The binder covers a mostly helical patch on a HAD family phosphatase from unclassified Acidobacteriota. Leucine, phenylalanine and isoleucine side chains give the patch a nonpolar centre, and arginines, glutamates and other polar residues surround it. The binder is a 69-residue minibinder.

Target sequence: MHNSESDGGKFGDAPPIQRQIRGASPNSPTRLSPNFTCVSLELCMIRALIFDFNGVLANDDPIHMEAFREVAKLEGLSFTDEEYLDTYLPLNDRDCFKTLFATHARPLTDSKLDDLIRRKSLYYFQAIADKTVLFSEAAAAVKAAALRCPLAIASGARAEEIRHILMHGGLQGCFSAIIAAEDVQFGKPHPEPFLRAHERLSERDHSLGLSDCVAVEDSVGGIQSAHRAGMRCLAIAHSYGPERLRSAGPEWVIDSIADFVSWLEKEVSK

Starting binder sequence: MTIAERLKELFRELYEDLDVFLEGMREFKRENPEEYKAINASEVLLDFLGEVDSDKPLRMMMYFAIFQK

Backbone model:
């Protein structure tokens, strides 16, 4: 039992060991017990960060959109940029094609779906094979975060997309877990990707709770997924404007990954 | 055997290692330049990957994309 609520401070205004150390300070004012202070600080802690990939670390959403558009053209189907942002951006490839065909009342067999996904994947890999697609500040952000807490990725991207891009950026060793499209039955906005990421992180630290994790997202569907998983969310206004993201209720909004380190230093204790 | 069928056999052999894949594809193209130009190697790859039951088709797509650059 160690839920004494009086944990808010460091706290009590006085003693030299963070002022509230349990070590005996003979001159401390004693309004609060030392145990309450420690519990309060732990309740505010962020203990893991779980990144979305596309639109957060990788600047490849336009490439995904054009790959999807080109394959849709083979079927005589199309969508607007607004429809992509509103409907398709947070979906994995399978759900993108299912949704596109359902929207146009077109039948879609599993065999055709698999073929369309392969075609989209090849187009995508051809577009990224010789390019750096990380946002320019993403490597610094990830490296700074890795010094503070365990990191994971929870993404609708395919594992090989993530692996290639992380290797190109020298970041593959920074993540304790990577949850890709292949690892889940249901993609965002379903909470499964974030729940799987937490499961993998908690294998090494059984005390890690869902509320100790913060998701880093760029989309309304991703924010919904994180909240449905019981996690707080930092939204990055890479794909949507800040107002659109705020309407989904994230705990924080920053303008770009370039602002992440400032956020990290304010919110994640070292 | 058609050039496309020979290319599929090569894809089956080159599946696991990027450097081996690149070298094998470069040699295949060098040895069969006009026949290679006459086929759509991307379509041959997509057809091959539809035939295999493997969890590694994305790796081969990435290797092929690197080869084409």
């Amino acid at each position: 039992m160690h839920n004494s609520e009086s944990d808010g401070g460091k706290f009590g205004d006085a003693p030299p060991i963070q002022r509230q150390i349990r070590g005996a300070s003979p001159n401390s004012p004693t309004r609060l017990s030392p145990n309450f202070t420690c519990v309060s600080l732990e309740l505010c802690m962020i203990r893991a960060l779980i990144f979305d990939f596309n639109g957060v670390l990788a600047n490849d959403d336009p490439i995904h959109m054009e790959a999807f558009r080109e394959v849709a053209k083979l079927e005589g189907l199309s969508f607007t940029d607004e429809e992509y942002l509103d409907t398709y951006l947070p979906l994995n490839d399978r759900d993108c094609f299912k949704t596109l065909f359902a929207t146009h009342a077109r039948p879609l067999t599993d065999s055709k779906l698999d073929d369309l996904i392969r075609r989209k994947s090849l187009y995508y890999f051809q577009a990224i094979a010789d390019k750096t697609v990380l946002f320019s500040e993403a490597a610094a952000a990830v490296k700074a975060a890795a010094l503070r807490c365990p990191l994971a990725i929870a993404s609708g991207a395919r594992a090989e997309e993530i692996r290639h891009i992380l290797m190109h950026g020298g970041l593959q060793g920074c993540f304790s877990a990577i949850i890709a499209a292949e690892d889940v039955q249901f993609g965002k906005p379903h909470p499964e990707p974030f729940l799987r990421a937490h499961e993998r992180l908690s294998e090494r630290d059984h005390s890690l709770g869902l509320s100790d994790c913060v998701a880093v997202e760029d989309s309304v569907g991703g924010i919904q997924s994180a909240h449905r998983a019981g996690m707080r969310c930092l939204a990055i206004a890479h794909s949507y404007g800040p107002e659109r993201l705020r309407s989904a209720g994230p705990e924080w909004v920053i303008d770009s990954i370039a602002d992440f380190v400032s956020w990290l230093e304010k919110e994640v204790s070292k | 055997m058609t050039i496309a069928e020979r290319l599929k056999e090569l894809f089956r052999e080159l599946y696991e290692d990027l450097d081996v894949f690149l070298e094998g594809m470069r040699e295949f193209k060098r040895e069969n330049p006009e026949e290679y130009k006459a086929i759509n190697a991307s379509e041959v790859l997509l057809d091959f990957l539809g035939e295999v039951d493997s969890d590694k088709p994305l790796r081969m797509m990435m290797y092929f994309a690197i080869f084409q650059k």

All structures and effects described here come from computation, and none is measured.

At the start, the binder's fourth helix sets Leu45 and Leu46 against target Leu122, while its Glu43 forms a salt bridge with target Arg119 and its Ser42 hydrogen-bonds to target Gln126. From the fifth helix, binder Leu58, Met61, Met62 and Ala65 gather around target Phe125. Each trial makes a mutation in the parent sequence, meaning the best design up to that point, and is compared with it.

Owing to Leu58Glu, the complex is predicted to strengthen. In the binder's fifth helix, Leu58 lies against target Phe125, Arg158 and Glu160. Glutamate keeps those contacts and adds a salt bridge to Arg158, and binder Met62 now also reaches target Glu160. The new carboxylate sits near the like charge of target Glu182, but pairing with the arginine appears to outweigh that cost. Glu58 becomes part of the parent sequence.

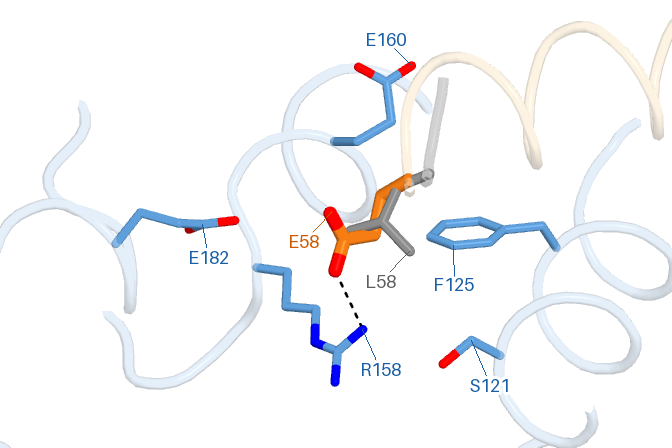
Leu58Glu near target Phe125, Arg158, Glu160 and Glu182, with the old side chain in gray, the new one in orange and target residues in blue. These views use one predicted model apiece and draw its polar contacts as dashes; only those that persist from model to model count as bonds in the text.

Relative to the parent sequence, Met61Val makes the predicted interaction with the target much weaker. Binder Met61 stretches across target Arg118, Ser121, Leu122 and Phe125. The variant has no reliable bound pose, so its contacts cannot be read. Valine is shorter and branches close to the backbone, and it probably cannot span the same surface. Met61 stays.

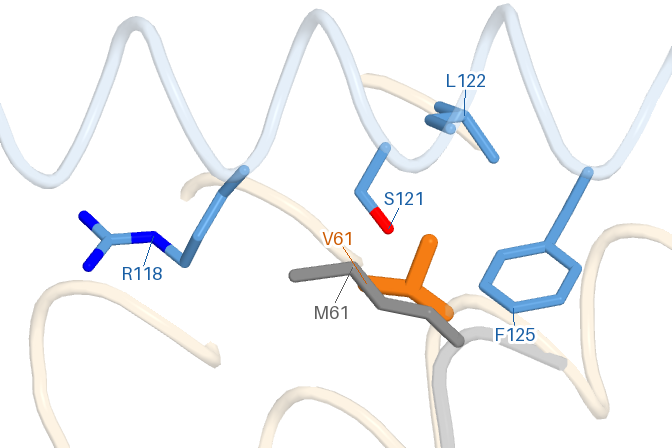
Met61Val with target Arg118, Ser121, Leu122 and Phe125.

Variant Leu49Lys is annotated as strongly affinity-lowering in the prediction. Leu49, in the binder's fourth helix, only grazes target Arg118, and the lysine variant cannot be placed on the target with confidence. So light a contact does not explain so large a loss. A positive charge near the arginine may be unwelcome, or the leucine may support the binder's own fold. The mutation is dropped.

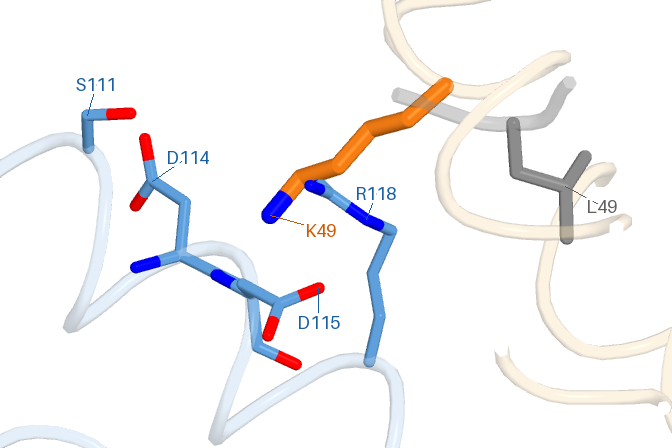
Leu49Lys overlaid on the parent's pose, with target Ser111, Asp114, Asp115 and Arg118.

Here is the computed call for Met62Ile: binding is sharply down. Binder Met62 nestles among target Phe125, Ile128, Glu160 and His164, and with isoleucine no dependable complex emerges. Both residues are nonpolar and similar in size, which points to shape as the cause. A flexible, unbranched chain can presumably settle between these neighbours where a branched one cannot. The parent sequence keeps Met62.

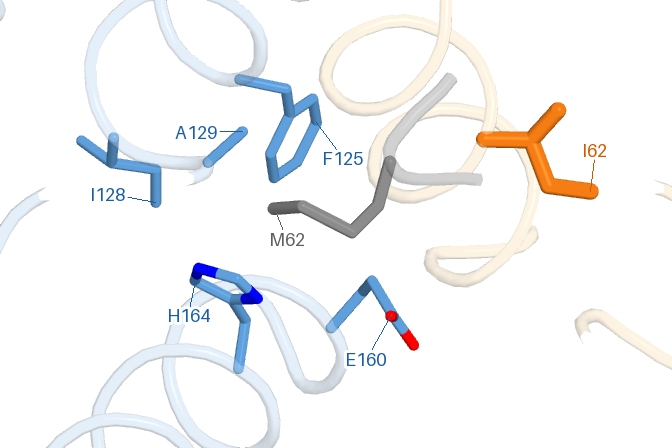
Met62Ile superimposed on the parent's pose, with target Phe125, Ile128, Ala129, Glu160 and His164.

Under Met61Glu, the predicted affinity of this binder moves steeply downward. The methionine's contacts with target Arg118, Ser121, Leu122 and Phe125 give way to an uncertain binding mode. Glutamate has much of methionine's reach, but in the same place it would press a charge against leucine and phenylalanine, likely at the cost of shedding water. Taken with valine, this suggests that the position needs both length and nonpolar character. Met61 is retained.

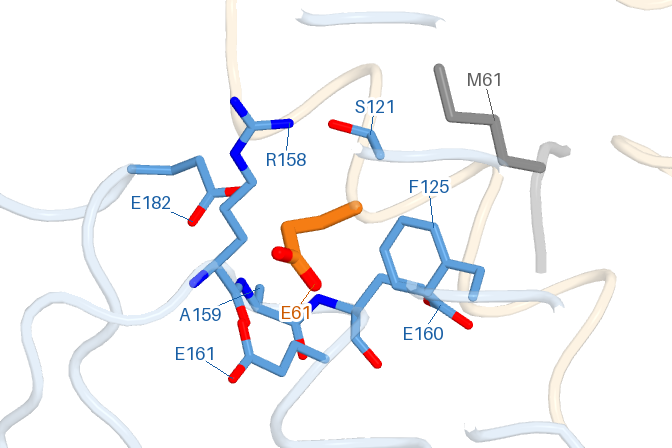
Met61Glu laid onto the parent's pose, with target residues including Ser121, Phe125, Arg158 and Glu160.

Leu46Arg is likely, relative to the parent sequence, highly detrimental to binding the target. From the binder's fourth helix, Leu46 rests on target Leu122 and against Arg118 and Arg119. The variant's position on the target is unresolved. A plausible reading is that arginine gives up a nonpolar fit and also brings positive charge to an already positive spot. Leu46 remains.

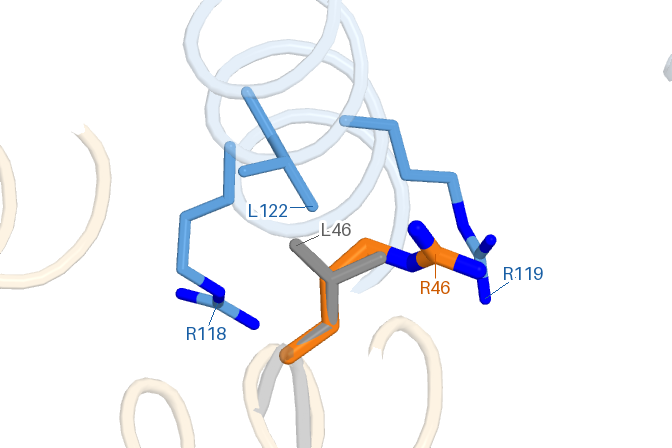
Leu46Arg overlaid on the parent's pose, with target Arg118, Arg119 and Leu122.

Owing to Ala65Pro, the modelled complex weakens greatly. Binder Ala65 sits against target Phe125 and Gln126, and the proline variant yields no trustworthy pose. Proline lacks the backbone amide hydrogen that a helix uses for hydrogen bonding, so it may distort the fifth helix, which carries much of the interface. It is not carried forward.

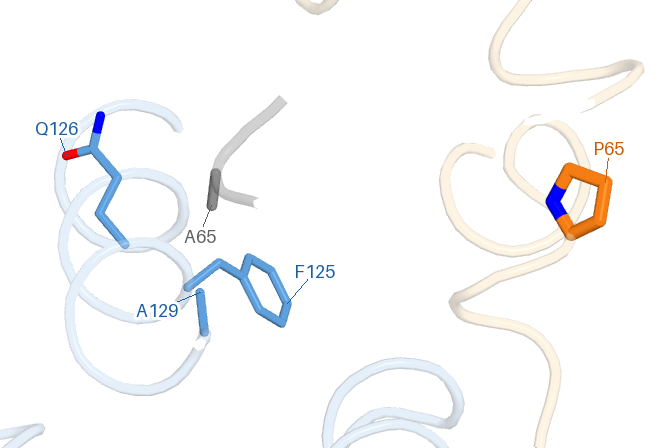
Ala65Pro superimposed on the parent's pose, with target Phe125, Gln126 and Ala129.

Relative to the parent sequence, Ala65Leu makes the expected interaction far weaker. Again the alanine's contacts with target Phe125 and Gln126 have no reliable counterpart in the variant. Leucine suits helices well, so the likelier problem here is bulk: the binder seems to approach too closely for a large side chain. With proline, this argues for a small, helix-friendly residue, and Ala65 stays.

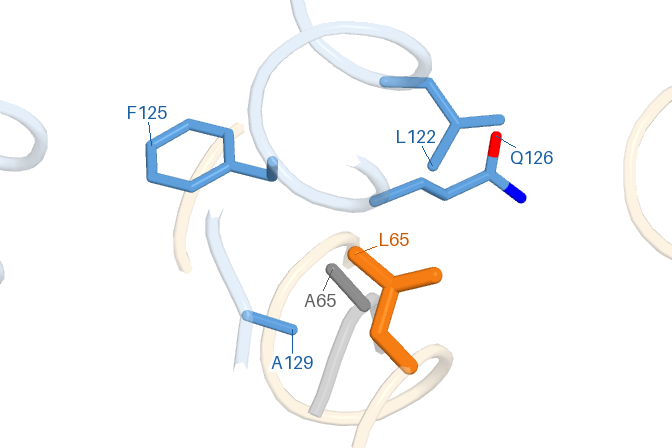
Ala65Leu with target Leu122, Phe125, Gln126 and Ala129.

Variant Arg59Leu is predicted to be strongly affinity-lowering. In the parent, Arg59 of the binder's fifth helix touches target Glu160 and forms a salt bridge with it, while lying near the like charge of target Arg163. The leucine variant has no well-defined bound arrangement. A nonpolar side chain may be poorly suited to these charged surroundings, though this trial alone cannot say whether the salt bridge itself matters. Arg59 is kept.

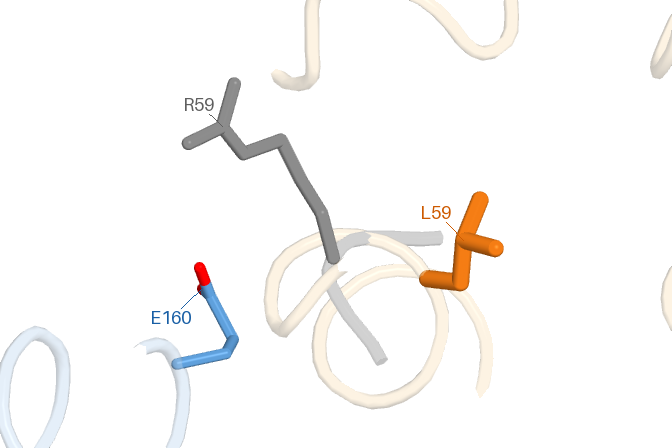
Arg59Leu laid onto the parent's pose, with target Glu160.

Here is the computed call for Met61Tyr: binding is down by a wide margin. No convincing pose replaces the one in which binder Met61 meets target Arg118, Ser121, Leu122 and Phe125. Tyrosine offers ample surface, but its rigid ring may be too broad for the space. Since shorter, charged and aromatic replacements all fare poorly, the site appears to prefer a slender, flexible, nonpolar chain. The parent sequence is unchanged.

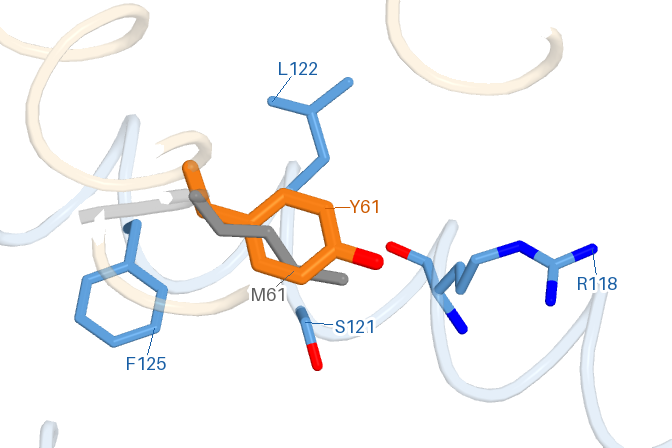
Met61Tyr with target Arg118, Ser121, Leu122 and Phe125.

Under Glu58Asp, the predicted affinity moves upward. Binder Asp58 keeps the salt bridge to target Arg158 and the contacts with target Phe125 and Glu160, and it is still near target Glu182, but it no longer packs against the arginine. Elsewhere, binder Ser42 regains its hydrogen bond to target Gln126 as binder Gln68 loses its own, and binder Met61 comes away from target Arg118. The shorter side chain may hold the charge pair with less freedom of movement, although these mixed changes do not single out a cause. Asp58 enters the parent sequence.

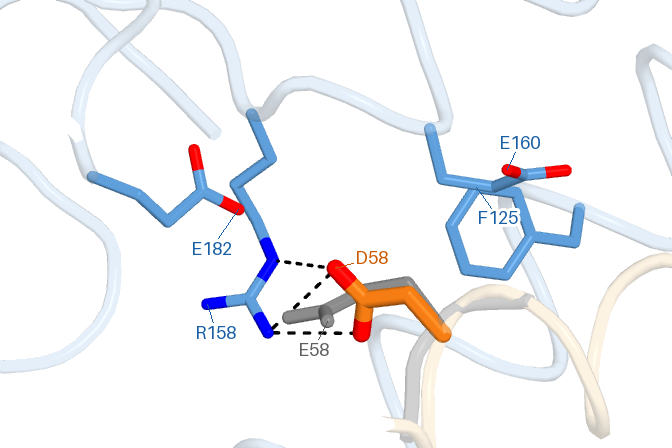
Glu58Asp with target Phe125, Arg158, Glu160 and Glu182.

Ile66Met is likely, relative to the parent sequence, very detrimental to binding. Ile66, in the binder's fifth helix, just brushes target Ala129 and His164, and methionine keeps only the faint contact with Ala129. That small difference does not account for the size of the predicted loss. Isoleucine may help hold the binder's helices in place, but this is conjecture. Ile66 stays.

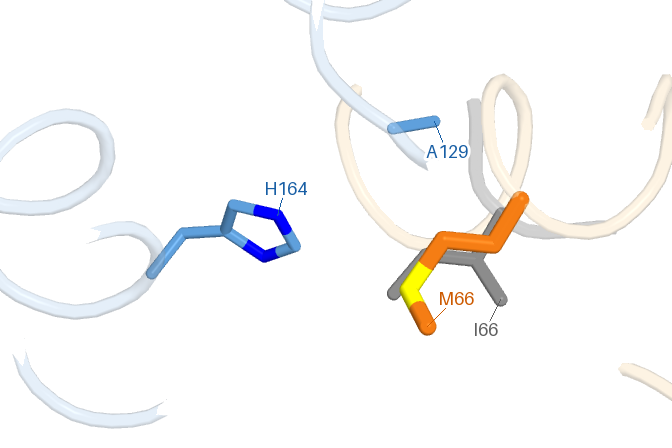
Ile66Met with target Ala129 and His164.

With Arg59Glu, the complex is predicted to stay about as strong as before. Binder Arg59 touches target Glu160 and Arg163, attracted to the first and repelled by the second. Glutamate still touches Glu160, now as a like charge, and leaves Arg163, while binder Leu45 loses contact with target Leu122. The salt bridge therefore looks dispensable, perhaps because either charge meets both attraction and repulsion here. Alongside the leucine result, obtained in the Glu58 background, this suggests that polarity matters more than the sign of the charge. With no clear gain, Arg59 remains.

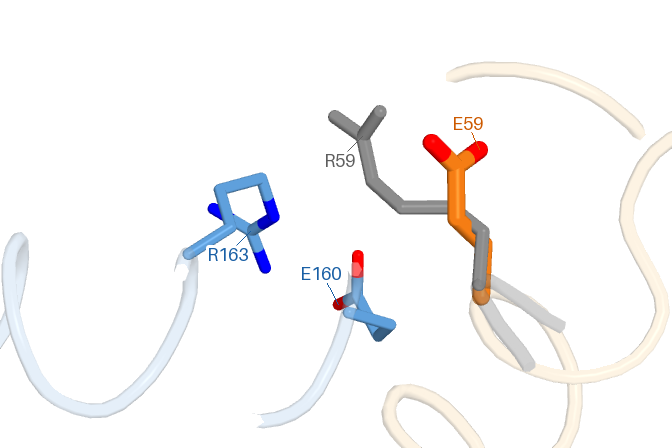
Arg59Glu with target Glu160 and Arg163.

Relative to the parent sequence, Asp58Val makes the predicted interaction much weaker. Binder Val58 lies against target Phe125, Arg158 and Glu160 but cannot form the salt bridge to Arg158. Binder Arg59 also loses its bridge to target Glu160 and moves away from target Arg163, and binder Met61 regains contact with target Arg118. Neither the added packing nor the relief from like charges, including that of target Glu182, makes up the loss. Both acidic residues outrank leucine here and valine falls well short of aspartate, so the charge pair with Arg158 is probably what counts. Asp58 is kept.

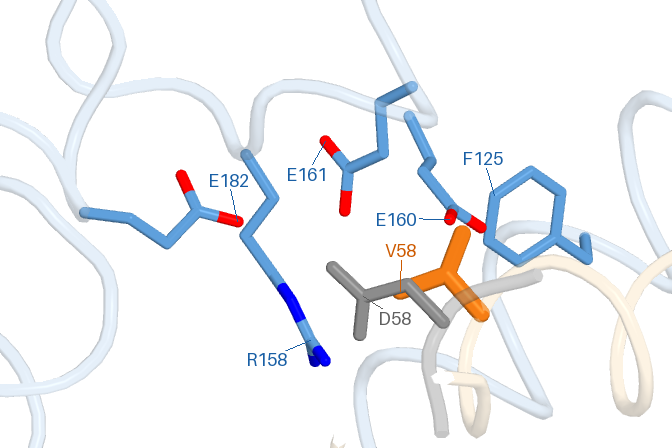
Asp58Val with target Phe125, Arg158, Glu160, Glu161 and Glu182.

Variant Ala38Ser is annotated as affinity-preserving in the prediction. Position 38 lies in the binder's third helix and makes no lasting contact with the target as either residue. The hydrogen bond to target Gln126 passes from binder Ser42 to binder Gln68, apparently an even exchange. The parent sequence keeps Ala38.

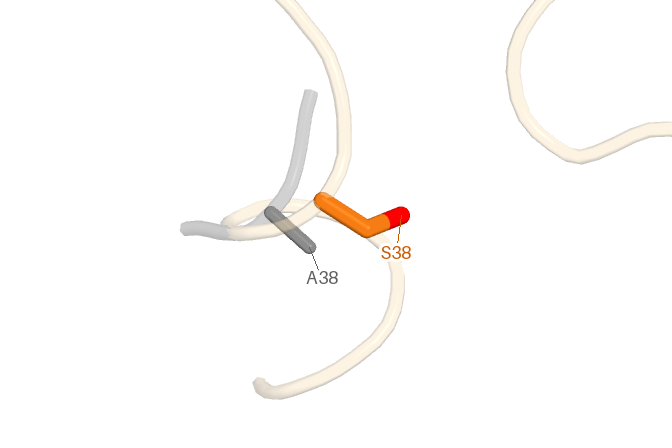
Ala38Ser, with no target residue close enough to be drawn.

The best design overall is the one from the Glu58Asp trial, which differs from the start only by Leu58Asp. It is predicted to bind far better than the starting design, and its interface is modelled with confidence.

Final binder sequence: MTIAERLKELFRELYEDLDVFLEGMREFKRENPEEYKAINASEVLLDFLGEVDSDKPDRMMMYFAIFQK

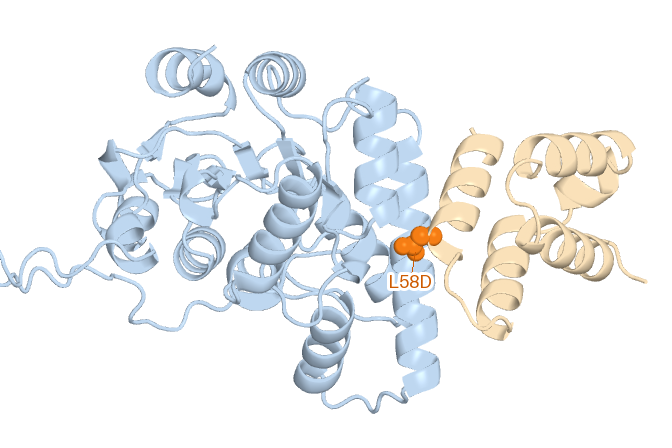
The whole final complex, with the target in pale blue, the binder in pale orange and the changed side chain, Asp58, as orange spheres.

For this target, the predictions favor a closely fitted nonpolar core with an acidic residue at its edge. Binder position 58 does best with a carboxylate facing target Arg158, aspartate ahead of glutamate and both ahead of leucine. Around target Leu122 and Phe125, the favored binder residues are flexible methionines at 61 and 62, leucine at 46 and a small alanine at 65. Binder Leu49 and Ile66 are worth keeping despite their slight contacts. Position 59 accepts arginine or glutamate, and position 38 accepts alanine or serine. Binder Ser42, Glu43, Leu45 and Lys69 also contact the target in the final model, but their preferences are untested. The predictions argue against branched side chains at 61 and 62, a ring or a negative charge at 61, bulk or proline at 65, positive charge at 46 or 49 near the target's arginines, and nonpolar residues at 58 or 59.